# Side-chain replacements in a nanobody against a Paenibacillus MpsC domain protein

The target was a Na+-translocating membrane potential-generating system MpsC domain-containing protein from Paenibacillus, possibly represented by a single domain. The binder was a 115-residue nanobody.

Target sequence: MNKEEEQAFRYTRELLMKSLLPELAAYLKESLAIEVGELFYDWGIHNASGMIVALIKNDDVPIDDYAGREEVHTQINEVTRKVQKEPVHTDSWWLGPRILIIKREGIMIPLEKELIGLGYENTLKTTKRKMEKRYLEDTTTIAPMLGKELADIYVDWDFDKDTSVIAYTFH

Starting nanobody: QVQLQESGGGLVQAGGSLRLSCAVSGIEDPVLFNYWYRQAPGKQRELVAIIFEDGPPPYADSAKGRFTISRDNTKNTVYLQMDNLKPEDTAVYYCNAFVADEDYWGQGTQVTVSS

Modelled complex:
Amino acid sequence: MNKEEEQAFRYTRELLMKSLLPELAAYLKESLAIEVGELFYDWGIHNASGMIVALIKNDDVPIDDYAGREEVHTQINEVTRKVQKEPVHTDSWWLGPRILIIKREGIMIPLEKELIGLGYENTLKTTKRKMEKRYLEDTTTIAPMLGKELADIYVDWDFDKDTSVIAYTFH
Amino acid sequence: QVQLQESGGGLVQAGGSLRLSCAVSGIEDPVLFNYWYRQAPGKQRELVAIIFEDGPPPYADSAKGRFTISRDNTKNTVYLQMDNLKPEDTAVYYCNAFVADEDYWGQGTQVTVSS
Repeated sequence: MNKEEEQAFRYTRELLMKSLLPELAAYLKESLAIEVGELFYDWGIHNASGMIVALIKNDDVPIDDYAGREEVHTQINEVTRKVQKEPVHTDSWWLGPRILIIKREGIMIPLEKELIGLGYENTLKTTKRKMEKRYLEDTTTIAPMLGKELADIYVDWDFDKDTSVIAYTFH
Repeated sequence: QVQLQESGGGLVQAGGSLRLSCAVSGIEDPVLFNYWYRQAPGKQRELVAIIFEDGPPPYADSAKGRFTISRDNTKNTVYLQMDNLKPEDTAVYYCNAFVADEDYWGQGTQVTVSS
């Protein structure tokens, strides 16, 4: 798939998911009594796979103080600073042994707000996913530091809430 | 020290073309993106165009189809090609480099489009 075909494919997926995600959130609330705070999605770099991450409104979750947490945050914050700005807050936790979730808050810069106001929100997301995944793969040692083999990286943003989720999956 | 220097502005008749240049120096980290703003007298600064390290450049509606942003990494120079210029394009044009959570601005170059 050449660059133009890849961009068109990613743009089409973004439009499809934008229309489907509100229906998923309504279903979770109505059918399962699950109140979703933020809903994120992305597609894998290396596999024909995707991920949806739903953050549940819950203030009682304890901190996951896993080994290497501080260094994970340090490396994530440095990448984030290079592509936008250092997060006001970074948190992370494991979902089983193969999935690490990282949440970034307070990362939006004024230029991004202007782009969204001009109607370039989808272009901004598509470009940022490509750019951040490259930086995360090329400039961090997160997977080997955790003693894991990287399977894929997923990234998404909720610009209204100024939050972002990164999901690492490992073999 | 990061420095940005705009050039290429001037007086041009409506329908004409100009090419603005922004020479960028003093950068140790990769420049993540560059952009052009403009400010007409009595108006707020408005975004004109952005160039990312990768991906298609976004443009403001007022520039779309007439302006092209480009970058020559070997010269560390960003360009704004402005075609079919209109009197409404009269403004001071500023280039910017975003590097590691910092915005660096040039001094600006005047573009004046006569009818």

The site comprised helical residues within target segments 81–83 and 111–135, together with loop residues Gln84, Lys85 and Ile109. Numbering is sequential along each chain rather than by an antibody scheme.

All structures and binding effects described here were computed, not measured in a laboratory. Each trial modified the best nanobody so far, the incumbent, and was compared with it. The starting design had no reliably predicted pose.

## Trial 1: Tyr35Phe

In the Tyr35Phe variant, predicted recognition of the target was poorer. The replacement removed a hydroxyl from CDR1, but neither design docked reliably, so contacts offered no explanation. The starting design remained the incumbent.

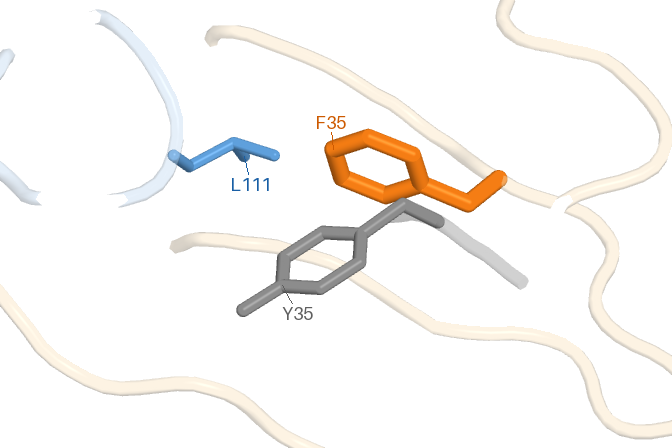
Tyr35Phe with target Leu111, showing the old side chain in gray, the new one in orange and the target residue in blue. Throughout, dashed lines are the polar contacts of just the one model drawn; the text counts only contacts that most of the models share.

## Trial 2: Glu53Ser and Pro58Ile

The computed effect of Glu53Ser with Pro58Ile was unfavorable for binding. CDR2 lost a negative charge and a rigid proline, but the pose stayed uncertain and the cause could not be traced. Both replacements were discarded.

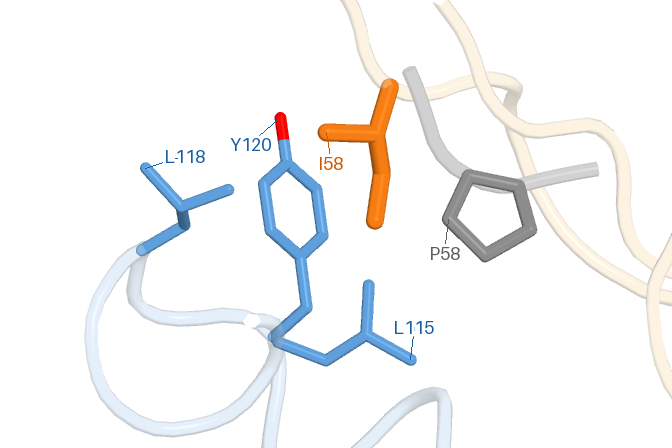
Pro58Ile with target Leu115, Leu118 and Tyr120.

## Trial 3: Phe98His

Phe98His was predicted to be strongly affinity-enhancing. A well-defined pose emerged, in which CDR3 His98 hydrogen-bonded to the backbone of target Gln84 and rested against Gln84 and Ile109. Unlike phenylalanine, histidine combines a flat ring with hydrogen-bonding nitrogens, which may have helped settle this design against the target's loops. The variant became the incumbent.

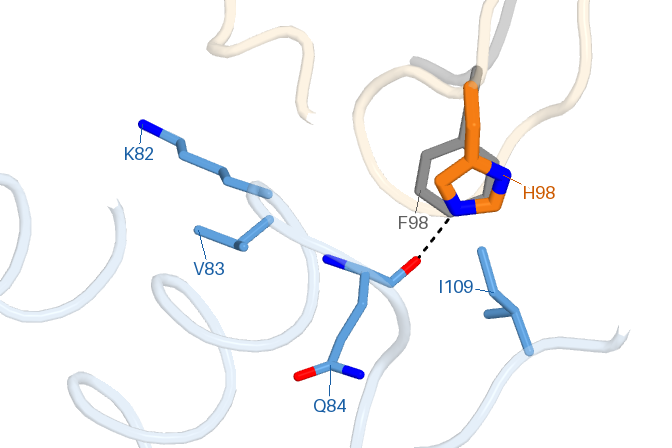
Phe98His with target Lys82, Val83, Gln84 and Ile109.

## Trial 4: Pro57Asp and His98Leu

Pro57Asp with His98Leu gave a much worse predicted binder, whose pose was undefined. CDR2 Pro57 had only grazed target Tyr120, whereas His98 had engaged Gln84 and Ile109. Leucine offers neither a ring nor a side-chain hydrogen bond, making it a plausible cause, although the added charge could also have contributed. Neither replacement was kept.

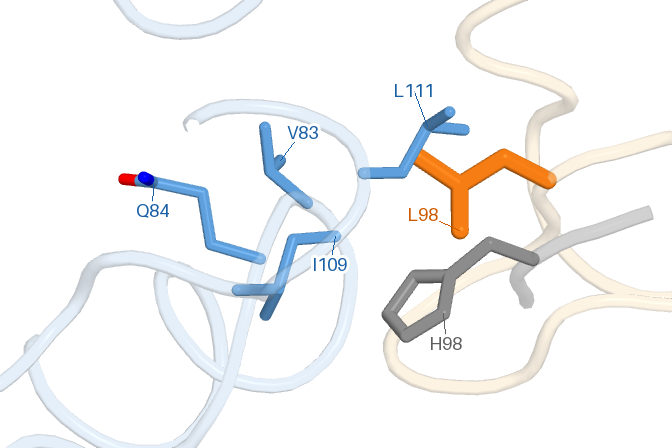
His98Leu with target Val83, Gln84, Ile109 and Leu111.

## Trial 5: Ile50Leu and Asp54Leu

With Ile50Leu and Asp54Leu, modelled binding appeared diminished. In CDR2, Leu50 preserved the packing against target Leu111 and Leu115. Leu54 merely lay against target Lys130, whereas aspartate had formed salt bridges with Lys3 and Lys130, suggesting that this polar surroundings suited leucine poorly. Binder Asp29 and Ala100 also lost their bonds to target Lys82, although binder Asp101 gained one to the target's Glu86 backbone. The incumbent stood.

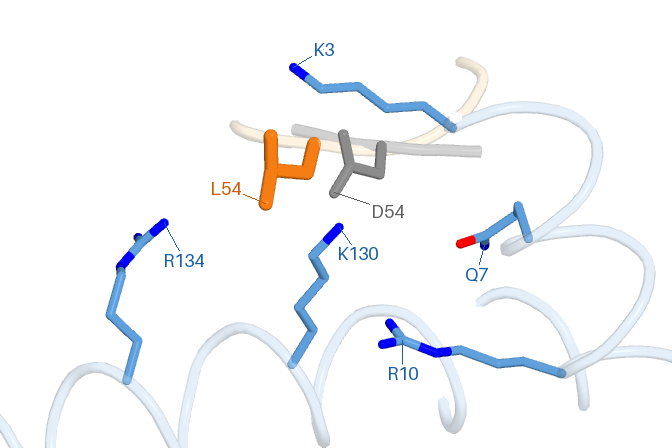
Asp54Leu with target Lys3, Gln7, Arg10, Lys130 and Arg134.

## Trial 6: Gly55Tyr and Asp101Val

In the Gly55Tyr, Asp101Val variant, predicted recognition was far poorer, and no dependable pose remained. CDR2 Gly55 had brushed target Gln7. CDR3 Asp101 had made a backbone-to-backbone hydrogen bond with target Arg81 and packed against Arg81 and Lys85. A bulky tyrosine or a β-branched valine might have distorted either loop. The pair was dropped.

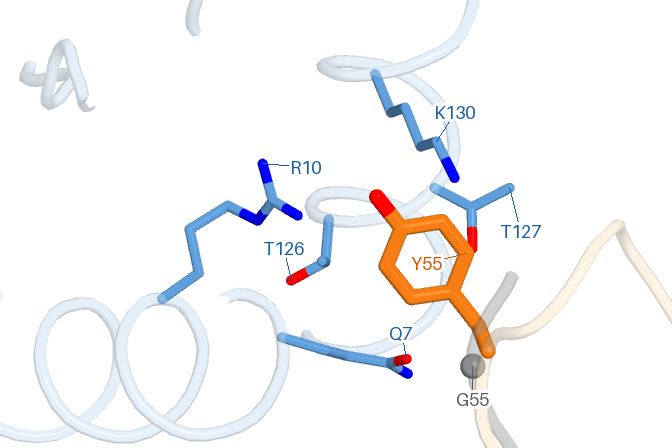
Gly55Tyr with target Gln7, Arg10, Thr126, Thr127 and Lys130.

## Trial 7: Leu32Arg, Phe52Tyr, Tyr59Asp and Asp101Asn

The computed effect of Leu32Arg, Phe52Tyr, Tyr59Asp and Asp101Asn was highly unfavorable for binding. CDR1 Leu32 had contacted target Val83, Lys128 and Met131, and CDR2 Phe52 had contacted target Leu115, Thr123 and Thr127. Binder Tyr59 had lightly touched target Leu118 and Tyr120, while Asp101 lay at target Arg81. Adding charge or polarity to largely nonpolar contacts may explain why the pose was lost, but no replacement was isolated. All were rejected.

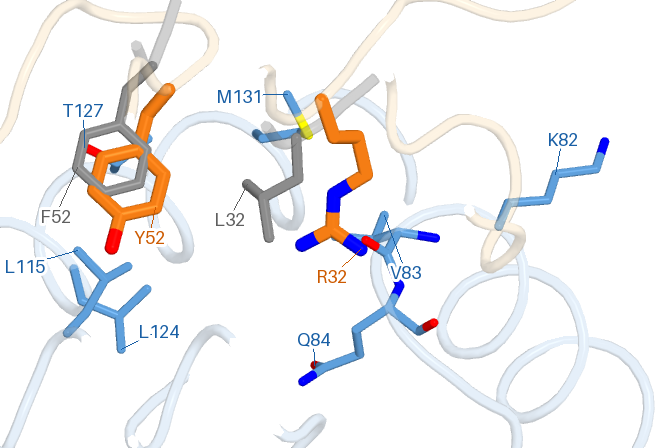
Phe52Tyr and Leu32Arg, overlaid on the earlier pose, with target Val83, Leu115, Leu124, Thr127 and Met131.

## Trial 8: Leu32Ala and Ala100Asn

Leu32Ala with Ala100Asn was predicted to be affinity-enhancing. The smaller Ala32 retained target Val83 but gave up Lys128 and Met131. In CDR3, Ala100 had bonded through its backbone to target Arg81 and Lys82, whereas Asn100 hydrogen-bonded to Arg81 alone. Binder Asp101 gained a bond to the target's Glu86 backbone, while binder Asp29 and Phe33 lost contacts. The amide may have suited this polar edge, but the mixed changes did not clearly explain the gain. Both replacements were carried forward.

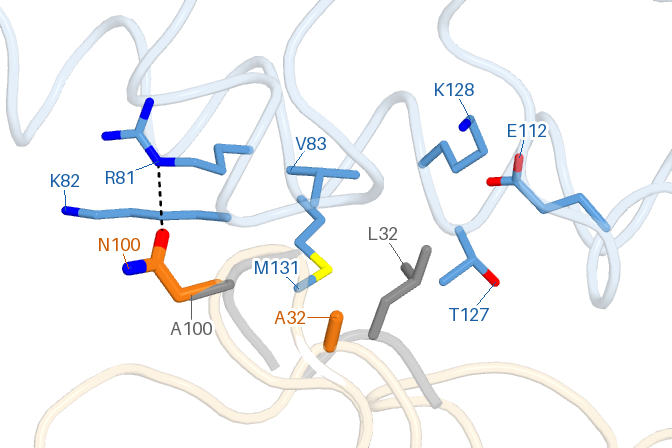
Leu32Ala and Ala100Asn with target Arg81, Lys82, Val83, Lys128 and Met131.

## Trial 9: Phe33Gly and Pro58Lys

Phe33Gly with Pro58Lys gave a far worse predicted binder that no longer docked reliably. CDR1 Phe33 had covered target Ile109 and Leu111, and Pro58 had sat against target Leu115 and Tyr120. Removing the ring and introducing a charge probably weakened this hydrophobic packing, in unknown proportions. The incumbent was retained.

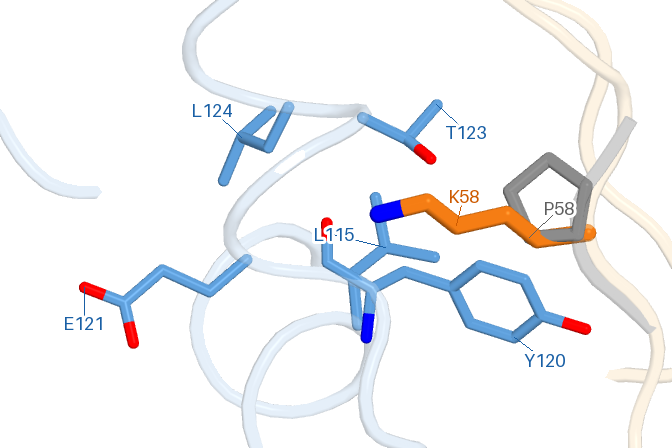
Pro58Lys, overlaid on the earlier pose, with target Leu115, Tyr120, Glu121, Thr123 and Leu124.

## Trial 10: Tyr59Ser

With Tyr59Ser, modelled binding appeared greatly diminished. The backbone of Tyr59 had hydrogen-bonded to target Tyr120, whereas Ser59 only skimmed target Tyr11 in an altered pose. Binder Leu47 and Ile50 lost target Leu111, and Ala32 shifted from target Val83 to Met131. Because serine has the same backbone, the tyrosine ring probably mattered indirectly, perhaps by supporting CDR2. The replacement was discarded.

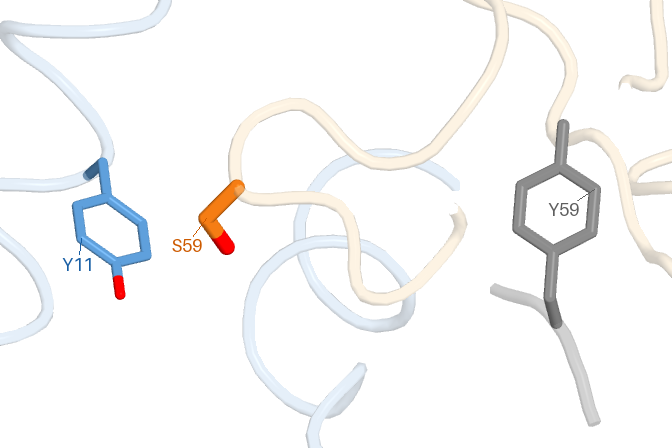
Tyr59Ser with target Tyr11, the earlier binder overlaid on the new pose.

## Trial 11: Asn34Glu, Pro56Thr, Pro58Ile and Asp101Gly

In the variant carrying Asn34Glu, Pro56Thr, Pro58Ile and Asp101Gly, predicted recognition was better. Ile58 kept proline's contacts with target Leu115 and Tyr120 and added Thr123. Thr56 extended a light contact with target Thr123 to Thr127 and Lys130, while CDR1 position 34 made no consistent contact. Gly101 preserved the backbone bond to target Arg81 but shed aspartate's other interactions. Framework Lys64 gained a hydrogen bond to target Tyr120, although binder Ala32 and Phe52 lost some packing.

A closer CDR2 fit may have helped, but Pro58Ile had also appeared in the unfavorable trial 2 and could not be credited alone. The variant became the incumbent.

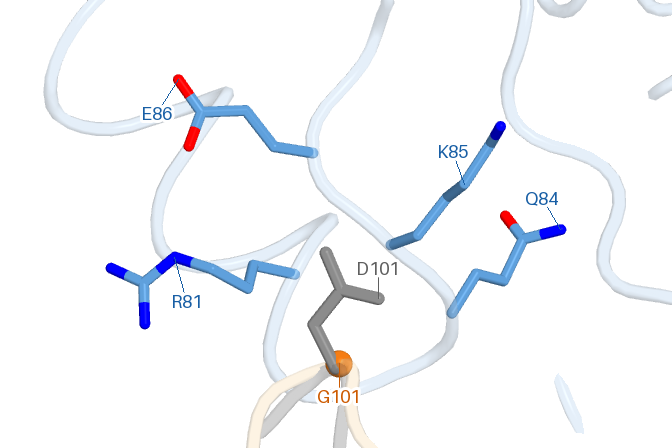
Asp101Gly with target Arg81, Gln84, Lys85 and Glu86.

## Trial 12: Pro57Ile and Val99Ile

The computed effect of Pro57Ile with Val99Ile was favorable for binding. Neither CDR2 position 57 nor CDR3 position 99 touched the target consistently, before or after. Binder Asp54 exchanged its salt bridge to target Lys130 for a hydrogen bond and packing with Thr127. The benefit was therefore probably indirect, perhaps through loop shape. Both replacements were adopted.

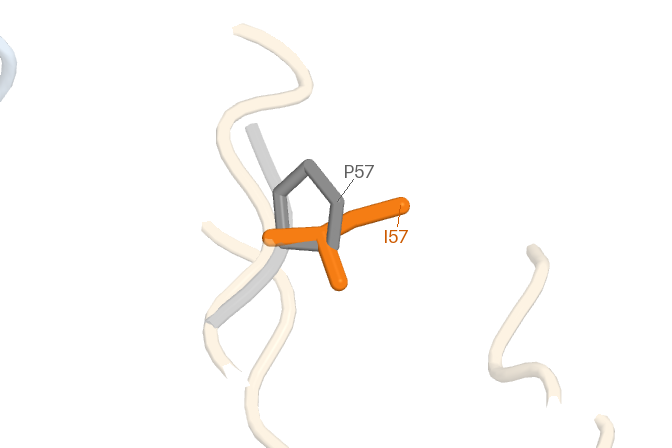
Pro57Ile, with no target residue near enough to be drawn.

## Trial 13: Glu53Gln, Tyr59Ile, His98Thr and Gly101Trp

Glu53Gln, Tyr59Ile, His98Thr and Gly101Trp together were predicted to be strongly affinity-reducing, leaving the pose unresolved. CDR2 Glu53 had formed a salt bridge with target Arg134, hydrogen-bonded to Tyr135 and packed against Met131 and Tyr135. Glutamine removed its charge, positions 59 and 98 lost their rings, and tryptophan added bulk beside target Arg81. Any of these could have been responsible, and none was kept.

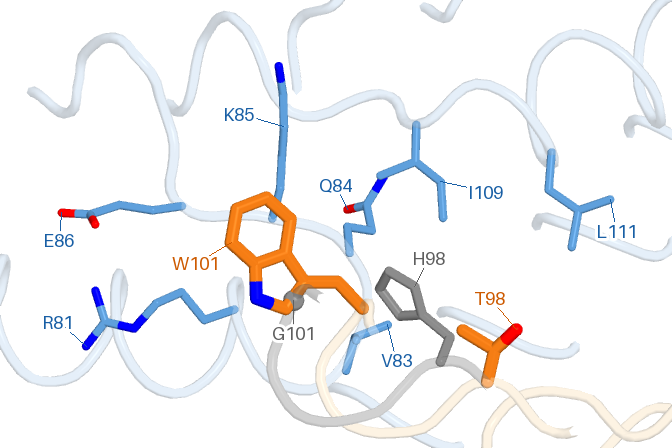
Gly101Trp and His98Thr with target Arg81, Gln84, Lys85, Glu86 and Ile109.

## Trial 14: Tyr35Leu and His98Phe

Tyr35Leu with His98Phe gave essentially no change in predicted binding. Leu35 contacted target Leu111 as tyrosine had. Phe98 packed against target Gln84 and Ile109 without histidine's hydrogen bond, and binder Leu47, Ile50 and Glu53 lost some contacts. The bond that appeared in trial 3 thus seemed dispensable in this later background, at least alongside Leu35. The incumbent stood.

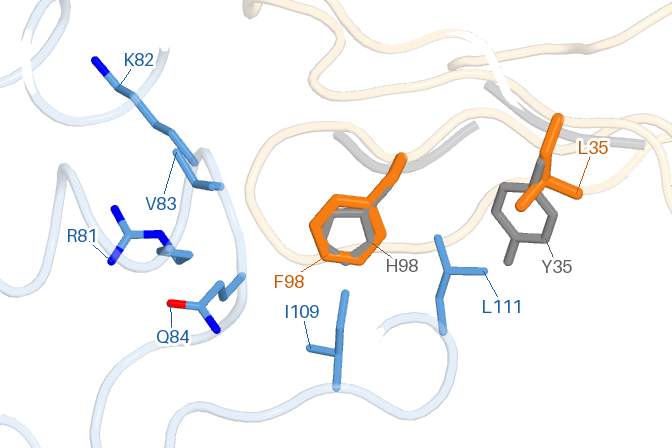
His98Phe and Tyr35Leu with target Val83, Gln84, Ile109 and Leu111.

## Trial 15: Ile58Leu and Gly101Asp

With Ile58Leu and Gly101Asp, modelled binding appeared largely unaffected. Leu58 matched isoleucine's packing against target Leu115, Tyr120 and Thr123. Asp101 kept the backbone bond to target Arg81 and regained contacts with Arg81, Lys85 and Glu86, while small gains and losses occurred elsewhere. Either aliphatic isomer apparently fitted, and the extra contacts brought no evident net benefit. The incumbent was retained.

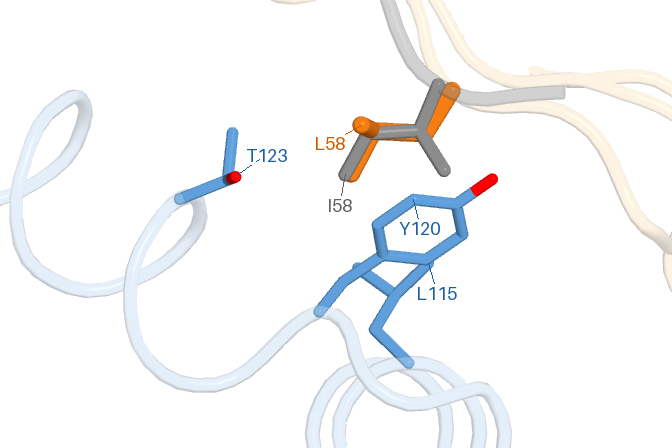
Ile58Leu with target Leu115, Tyr120 and Thr123.

## Final design and requirements of the target

The best design came from trial 12 and combined Leu32Ala, Asn34Glu, Pro56Thr, Pro57Ile, Pro58Ile, Phe98His, Val99Ile, Ala100Asn and Asp101Gly. Its predicted binding far exceeded that of the starting design, and its interface was modelled with confidence.

Final nanobody: QVQLQESGGGLVQAGGSLRLSCAVSGIEDPVAFEYWYRQAPGKQRELVAIIFEDGTIIYADSAKGRFTISRDNTKNTVYLQMDNLKPEDTAVYYCNAHINGEDYWGQGTQVTVSS

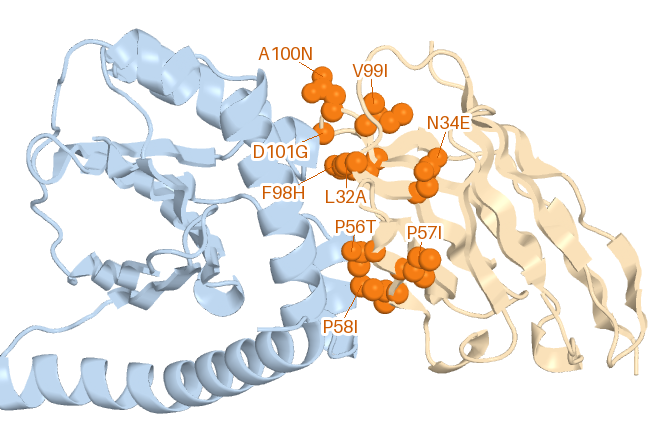
The final complex, with the target in pale blue, the binder in pale orange and side chains differing from the start as orange spheres.

The predictions favored nonpolar cover for target Ile109, Leu111, Leu115, Tyr120 and Leu124, supplied by binder Phe33, Tyr35, Leu47, Ile50, Phe52 and Ile58. Leucine appeared acceptable at positions 35 and 58. Around this patch, they favored polar partners: binder Glu53 for target Arg134 and Tyr135, Asp54 for target Thr127, and Lys64 and the Tyr59 backbone for target Tyr120.

In CDR3, the models favored a ring at position 98 against target Gln84 and Ile109, with histidine clearly preferred in the starting background. Beside target Arg81, they favored Asn100 and either glycine or aspartate at position 101, both of which kept the backbone bond.

The clearest change to avoid was shrinking binder Tyr59 to serine. Charge at positions 32 or 58, glycine at 33, leucine at 54, non-aromatic residues at 98 and hydrophobic bulk at 101 also accompanied poorer predictions, though only in combination with other replacements.